# Swapping side chains on a minibinder for a bacterial ABM domain

The target was a bacterial ABM domain-containing protein: MYTLVATIKLHPGHRDEFIKASRGDATGSIHHEPGCVRFDLLENPTDTNMFYLIEAYENEAAFDAHLNTPHFFRWRDTVTPWFVEPPQVVFMNSLFPTDPVWRHEKKALVKHIPI

The starting design was an 81-residue helical minibinder: NKYKKELLKIIEEEIRKDSKFGKDQIEELIKELKKIINGDDSDDNEDVAKIIKKILRKFAMIFPSSLFKKAEKILKKVESE

The binder's third helix lay across the target. Its Arg57 formed salt bridges with target Glu60 and Asp64, its Ala60 sat against Leu67 and Phe72, and its Met61 and Ile62 reached a hydrophobic patch around Trp75, Phe83 and Pro87. On one flank, binder Lys20, Phe21 and Gln25 met the target between Thr80 and Pro86. On the other, binder Ser65 hydrogen-bonded to target Arg76, and binder Phe68 rested on Leu67.

Every structure and effect here comes from computer prediction, not from measurement. Each step was compared with the parent sequence, meaning the best design up to that point. Swaps always refer to binder residues.

1. E72Q changed a glutamate in the fourth helix that only grazed target Asn68. The model suggested that it enhanced recognition of the target. Gln72 hydrogen-bonded to Asn68, and binder Phe68 picked up target Phe73. An amide can donate hydrogen bonds as well as accept them, which may have made it the better partner. The swap joined the parent sequence.

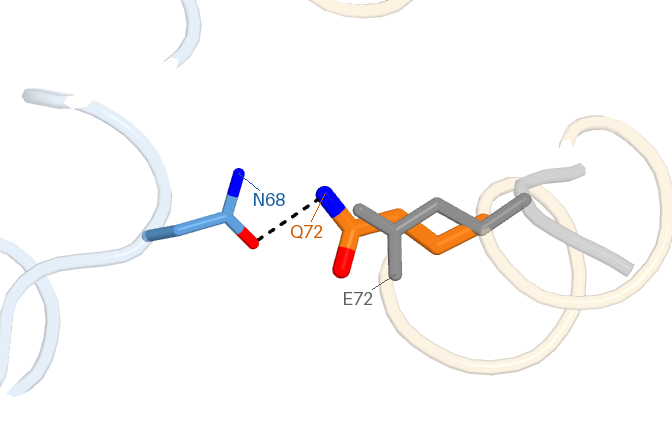
E72Q beside target Asn68, with the old side chain in gray, the new one in orange and target residues in blue, as in the other close-ups. These views use one predicted model apiece and draw its polar contacts as dashes; the discussion ignores those that don't recur across predictions.

2. A60Q lengthened the alanine that sat against target Leu67 and Phe72. Predicted binding fell sharply, and the swap was dropped. Gln60 touched target Phe63 and Leu67, and new hydrogen bonds formed to Arg76 and Asp77, but binder Gln25 and Ile62 lost contacts with the target's loop. A long polar side chain in this hydrophobic spot probably pushed the binder out of position.

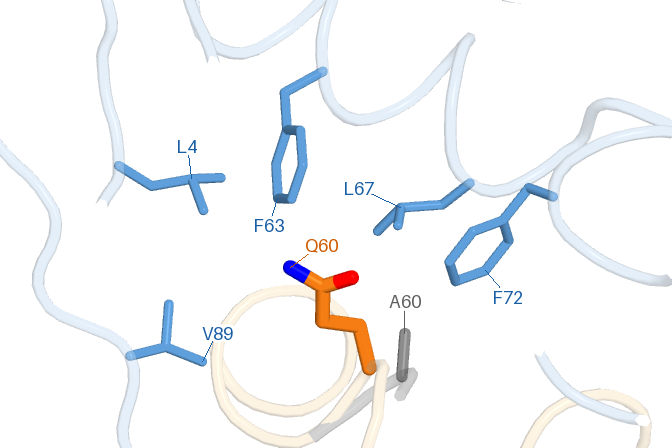
A60Q among target Leu4, Phe63, Leu67, Phe72 and Val89.

3. F21M+K53I replaced the ring lying along target Phe83 to Pro86, together with a lysine that brushed target Asp64. The binder was predicted to hold on far more loosely, so neither was kept. Met21 only skimmed target Thr80, and Ile53 had no lasting contact. Losing the ring's broad packing seems the likelier cause, though the swaps were not separated.

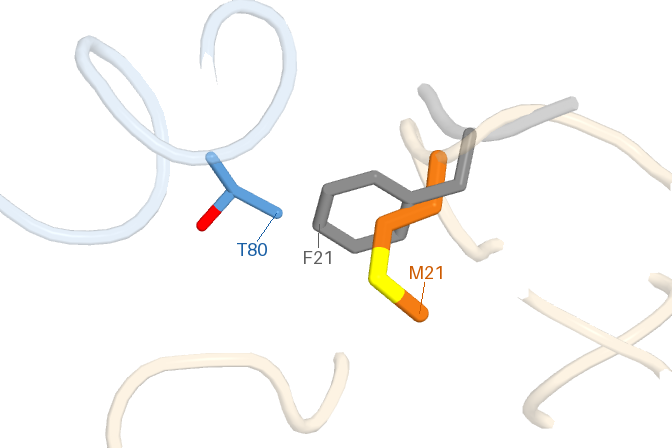
F21M near target Thr80, with the old binder laid onto the new pose.

4. F63K put a charge in place of a loop phenylalanine that made only glancing contact with target Arg76. Modelled binding was severely impaired, and the parent stayed. The model could no longer place the binder reliably. So slight a contact hardly explains this; the ring may support the binder's own loop, and lysine may be unwelcome near an arginine.

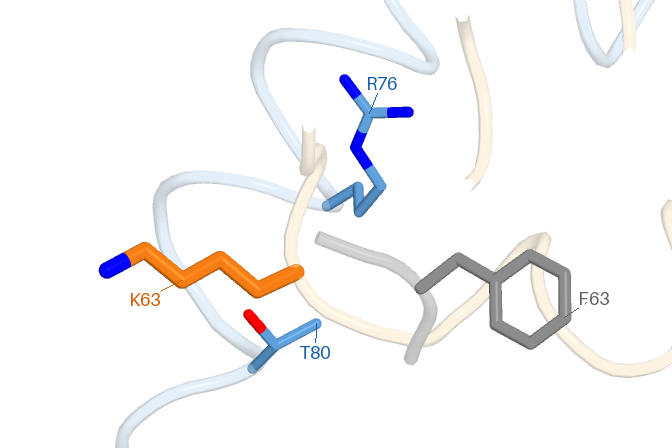
F63K with target Arg76 and Thr80, the variant laid onto the earlier design's pose.

5. M61P+I62T changed two central residues: Met61 had touched target Ala6, Trp75 and Pro87, and Ile62 had touched Phe83, Pro86 and Pro87. Predicted binding improved, and both were carried forward. Pro61 kept Trp75 and Pro87, while Thr62 kept only Pro86. Binder Arg57 gained target Phe91, and binder Phe68 let go of Phe73. Proline stacks well on tryptophan and might stiffen the end of the helix, but either swap could have brought the gain.

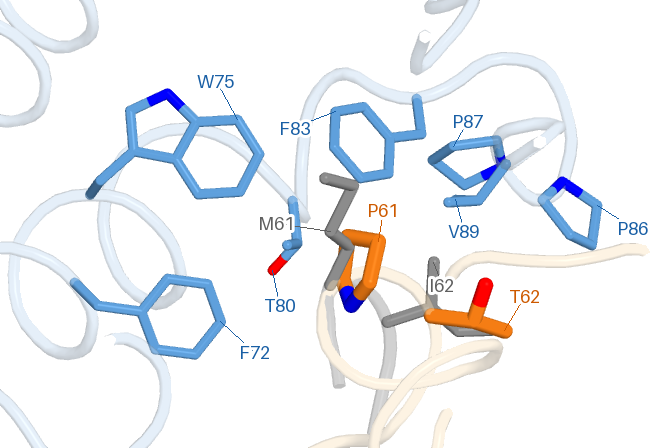
M61P+I62T facing target Trp75, Phe83, Pro86, Pro87 and their neighbors.

6. K20E reversed the charge of the loop lysine resting on target Thr80. The model indicated that this greatly hindered recognition, and it was discarded. Glu20 lay on target Pro81 instead, and new hydrogen bonds to Arg76 did not compensate. A negative charge may sit badly along a stretch of target that carries Asp77 and Glu85.

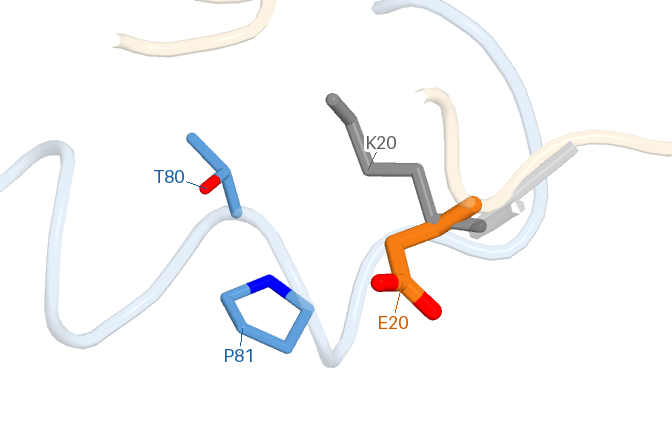
K20E next to target Thr80 and Pro81.

7. K20A+F21Y shortened the lysine on target Thr80 and added a hydroxyl to the ring on Phe83 to Pro86. Computed binding went far down, leaving the parent unchanged. Ala20 touched target Pro81, and Tyr21 held only Glu85 and Pro86. The binder's backbone again gained hydrogen bonds to target Arg76, perhaps a sign that it had shifted as its grip on the loop slipped.

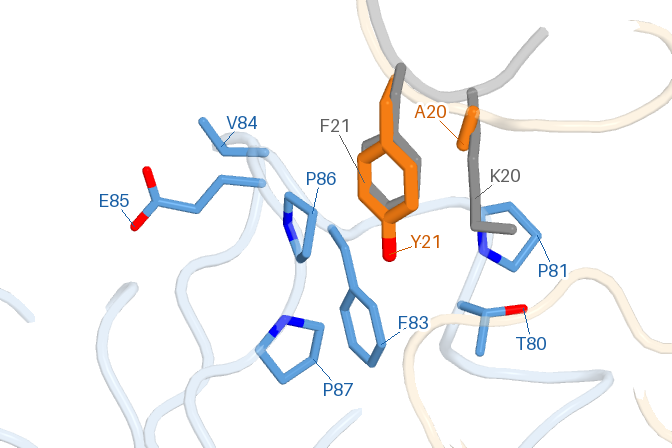
K20A+F21Y along target Thr80, Pro81 and Phe83 to Pro87.

8. A60V+F63Y enlarged both the alanine against target Leu67 and Phe72 and the ring near Arg76. The predicted hold became much looser, and the pair was set aside. No dependable bound arrangement emerged. Branched valine could have crowded the alanine's site, or the hydroxyl could have disturbed the binder's loop; both positions had already proved sensitive.

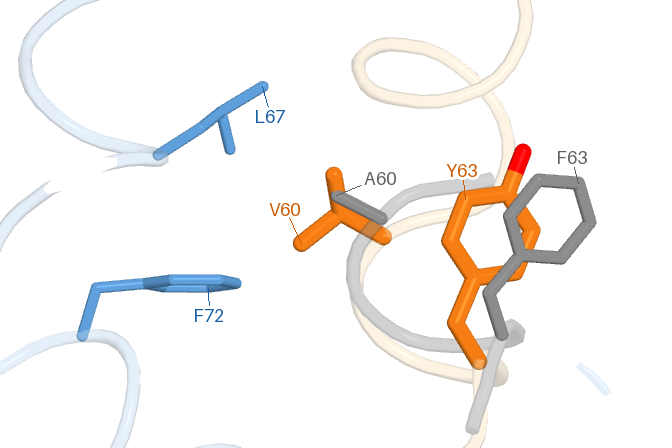
A60V+F63Y, with target Leu67 and Phe72.

9. F63M exchanged the ring that grazed target Arg76 for a flexible hydrophobic chain. Predicted binding was impaired, and the parent was retained. Met63 had no persistent target contact; binder Phe68 regained target Phe73, while Arg57 lost Phe91. The penalty was milder than with lysine, suggesting that hydrophobicity does part of this residue's job and the ring's shape the rest.

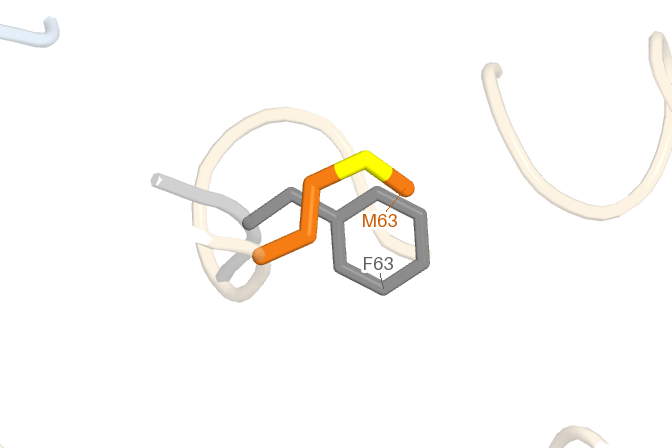
F63M, with no target residue close enough to draw.

10. I15L+S65A altered a first-helix residue with no regular target contact and a serine that by now only brushed target Arg76 and Asp77. Modelled binding improved, and both entered the parent sequence. Leu15 stayed off the target and Ala65 brushed the same pair, so contacts did not explain the gain. Leucine and alanine both favor helices and may have steadied the fold.

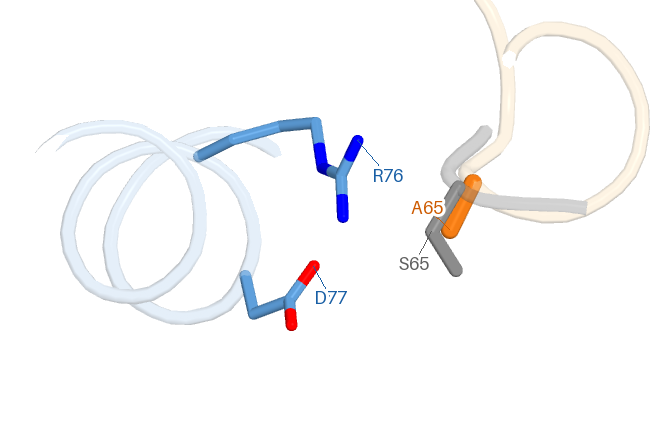
S65A near target Arg76 and Asp77.

11. K20N+A49V replaced the lysine, now lying on both target Thr80 and Pro81, and an alanine that did not engage the target. The model suggested little effect on recognition, and the parent stood. Asn20 lightly touched target Thr80, Pro81 and Phe83, while Val49 stayed clear. Position 20 apparently did not require a positive charge.

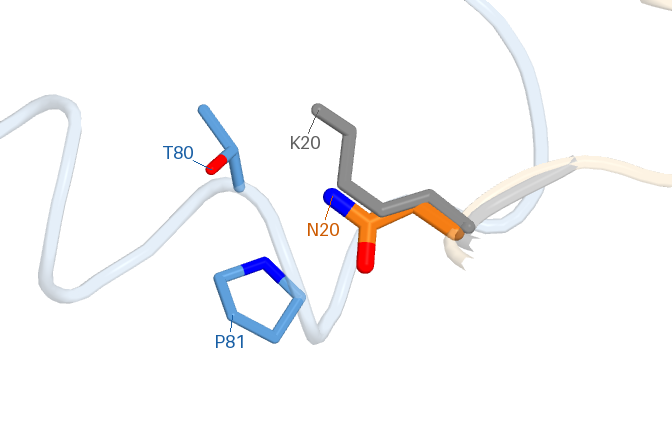
K20N beside target Thr80 and Pro81.

12. D18S+K20N removed a loop aspartate with no lasting target contact, along with the lysine on target Thr80 and Pro81. Predicted binding was flat, and neither was adopted. Ser18 remained off the interface, and Asn20 made the same light contacts as before. This loop seemed able to give up the two opposite charges together.

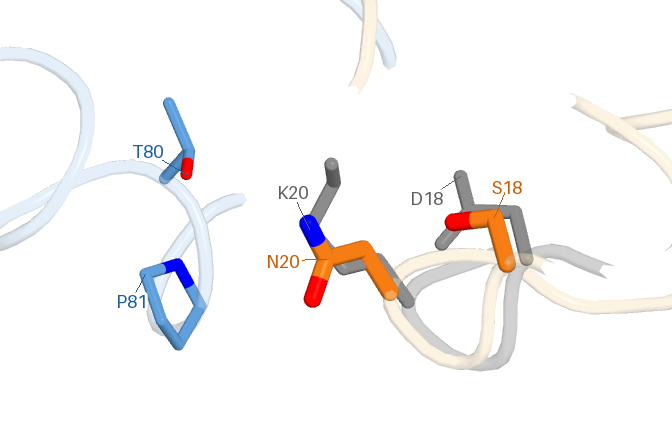
D18S+K20N, with target Thr80 and Pro81.

13. F21H+A60L changed the ring on target Phe83 to Pro86 and the alanine against Leu67 and Phe72. The binder was expected to hold on far more loosely, and the pair was rejected. Its placement became uncertain. Histidine is more polar than phenylalanine and leucine much bulkier than alanine, so either could have spoiled a hydrophobic contact.

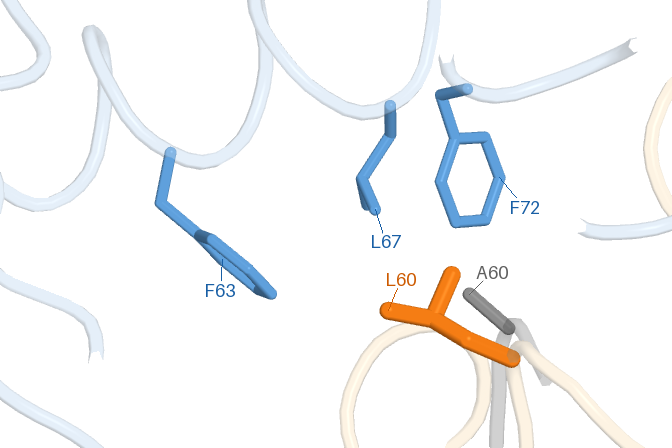
A60L among target Phe63, Leu67 and Phe72.

14. K20N+I36M swapped the lysine on target Thr80 and Pro81 and a second-helix isoleucine away from the interface. Computed binding was preserved, with no change of parent. Asn20 hydrogen-bonded to the backbone of target Thr80 and leaned on Pro81, and Met36 made no stable contact. The bond at this edge of the site seemed to add little over lysine's packing.

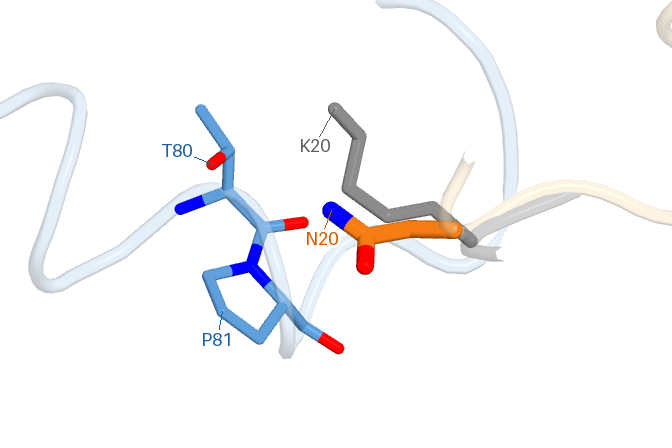
K20N with target Thr80 and Pro81.

15. Q25F+P61W put aromatics in place of the glutamine bonded to target Val84's backbone and the proline on Trp75 and Pro87. Predicted binding deteriorated greatly, so both were left behind. Phe25 lay on target Pro86, and Trp61 added Leu4, Phe63 and Val89. However, binder Lys20 lost Thr80, Phe21 lost Val84 and Arg57 lost Phe91. The extra bulk may have pried those contacts apart, and the backbone hydrogen bond was gone too.

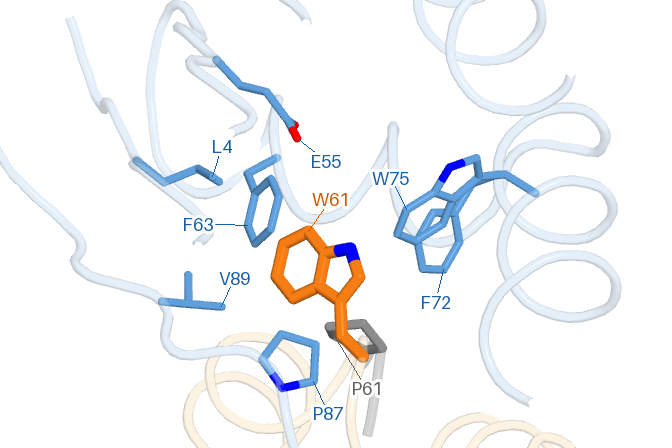
P61W surrounded by target Leu4, Phe63, Trp75, Pro87, Val89 and their neighbors.

16. K20L+F63E changed the lysine on target Thr80 and Pro81 and the ring near Arg76. The model suggested that this strongly hindered recognition, and the parent remained. It found no convincing way to seat the binder. Earlier results make the loss of binder Phe63 a plausible cause, although leucine's share is unknown.

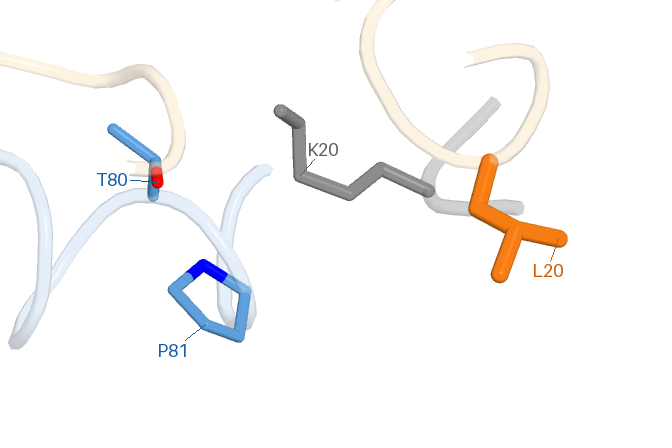
K20L with target Thr80 and Pro81, the variant laid onto the earlier design's pose.

17. K54E reversed a third-helix charge that had no consistent target contact. Predicted binding was about level, and the swap was not taken up. Glu54 also stayed off the target, and binder Phe68 slipped from target Leu67. That packing may have been dispensable, and charge seemed to matter little here.

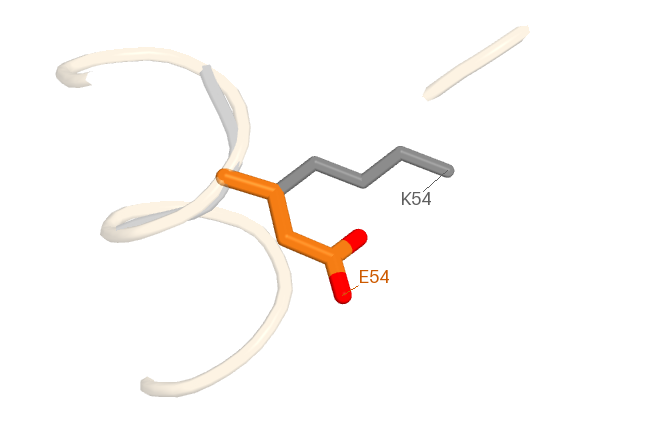
K54E, with no target residue near enough to show.

18. K20N+E28Q replaced the lysine on target Thr80 and Pro81 and a second-helix glutamate outside the interface. The modelled hold was about as tight as that of the parent, which was kept. Asn20 skimmed target Thr80, Pro81 and Phe83, and Gln28 found no steady partner. Asparagine again looked like an acceptable substitute.

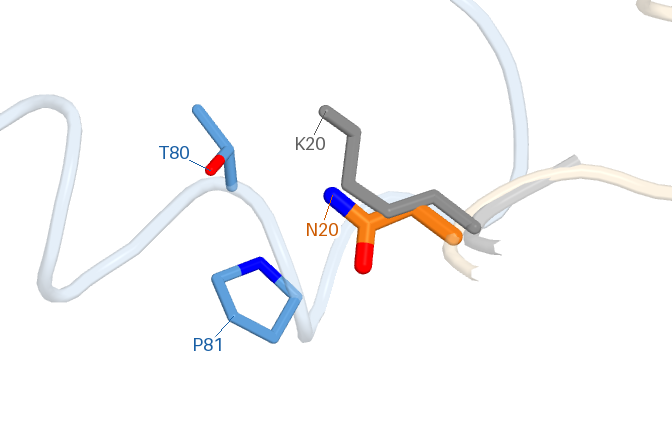
K20N next to target Thr80 and Pro81.

19. Q25F+K58E changed the glutamine bonded to target Val84's backbone and a lysine grazing Val89 and Phe91. Predicted binding was badly impaired, and neither was kept. Phe25 spread over target Val84 to Pro86, while binder Phe21 left Phe83 and Val84 for Thr80, which Lys20 lost. Glu58 made only faint contacts. The new ring may have displaced Phe21 while forfeiting a hydrogen bond, though the charge reversal could also have contributed.

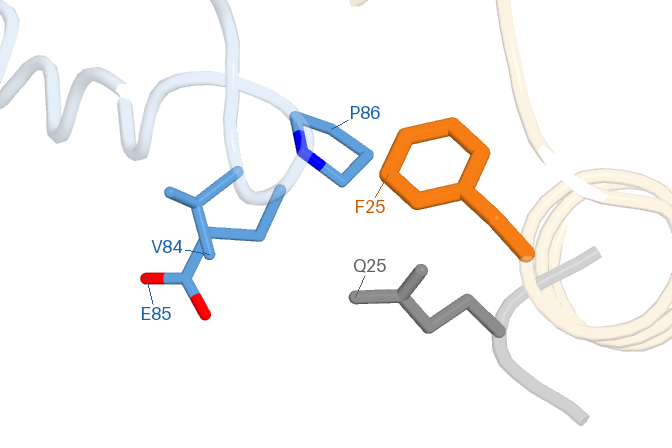
Q25F against target Val84, Glu85 and Pro86.

The best design overall came from step 10 and carried I15L+M61P+I62T+S65A+E72Q. It was predicted to bind far better than the start, with a confidently modelled interface.

Its sequence was: NKYKKELLKIIEEELRKDSKFGKDQIEELIKELKKIINGDDSDDNEDVAKIIKKILRKFAPTFPASLFKKAQKILKKVESE

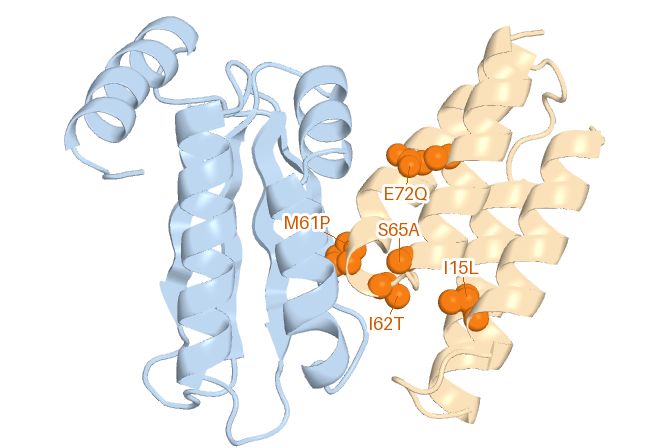
The final complex, with the target in pale blue, the binder in pale orange and side chains that differ from the start as orange spheres.

At the center of this site, the predictions favor compact binder side chains: alanine at 60 against target Leu67 and Phe72, and proline at 61 with threonine at 62 against Trp75, Pro86 and Pro87. Along the target's loop, they favor phenylalanine at 21 and glutamine at 25 bonding to Val84's backbone, though neither was changed alone. Position 20 accepts lysine or asparagine.

On the target's helices, the favored design pairs a neutral amide at binder position 72 with Asn68, and keeps Arg57, never varied, against Glu60 and Asp64. Binder Phe63 is best retained despite its slight contact, and Leu15 and Ala65 were favored as a pair. The predictions argue against enlarging position 60, putting glutamate at 20, or adding bulky aromatics at 25 and 61 at the expense of the existing grip on the target's loop.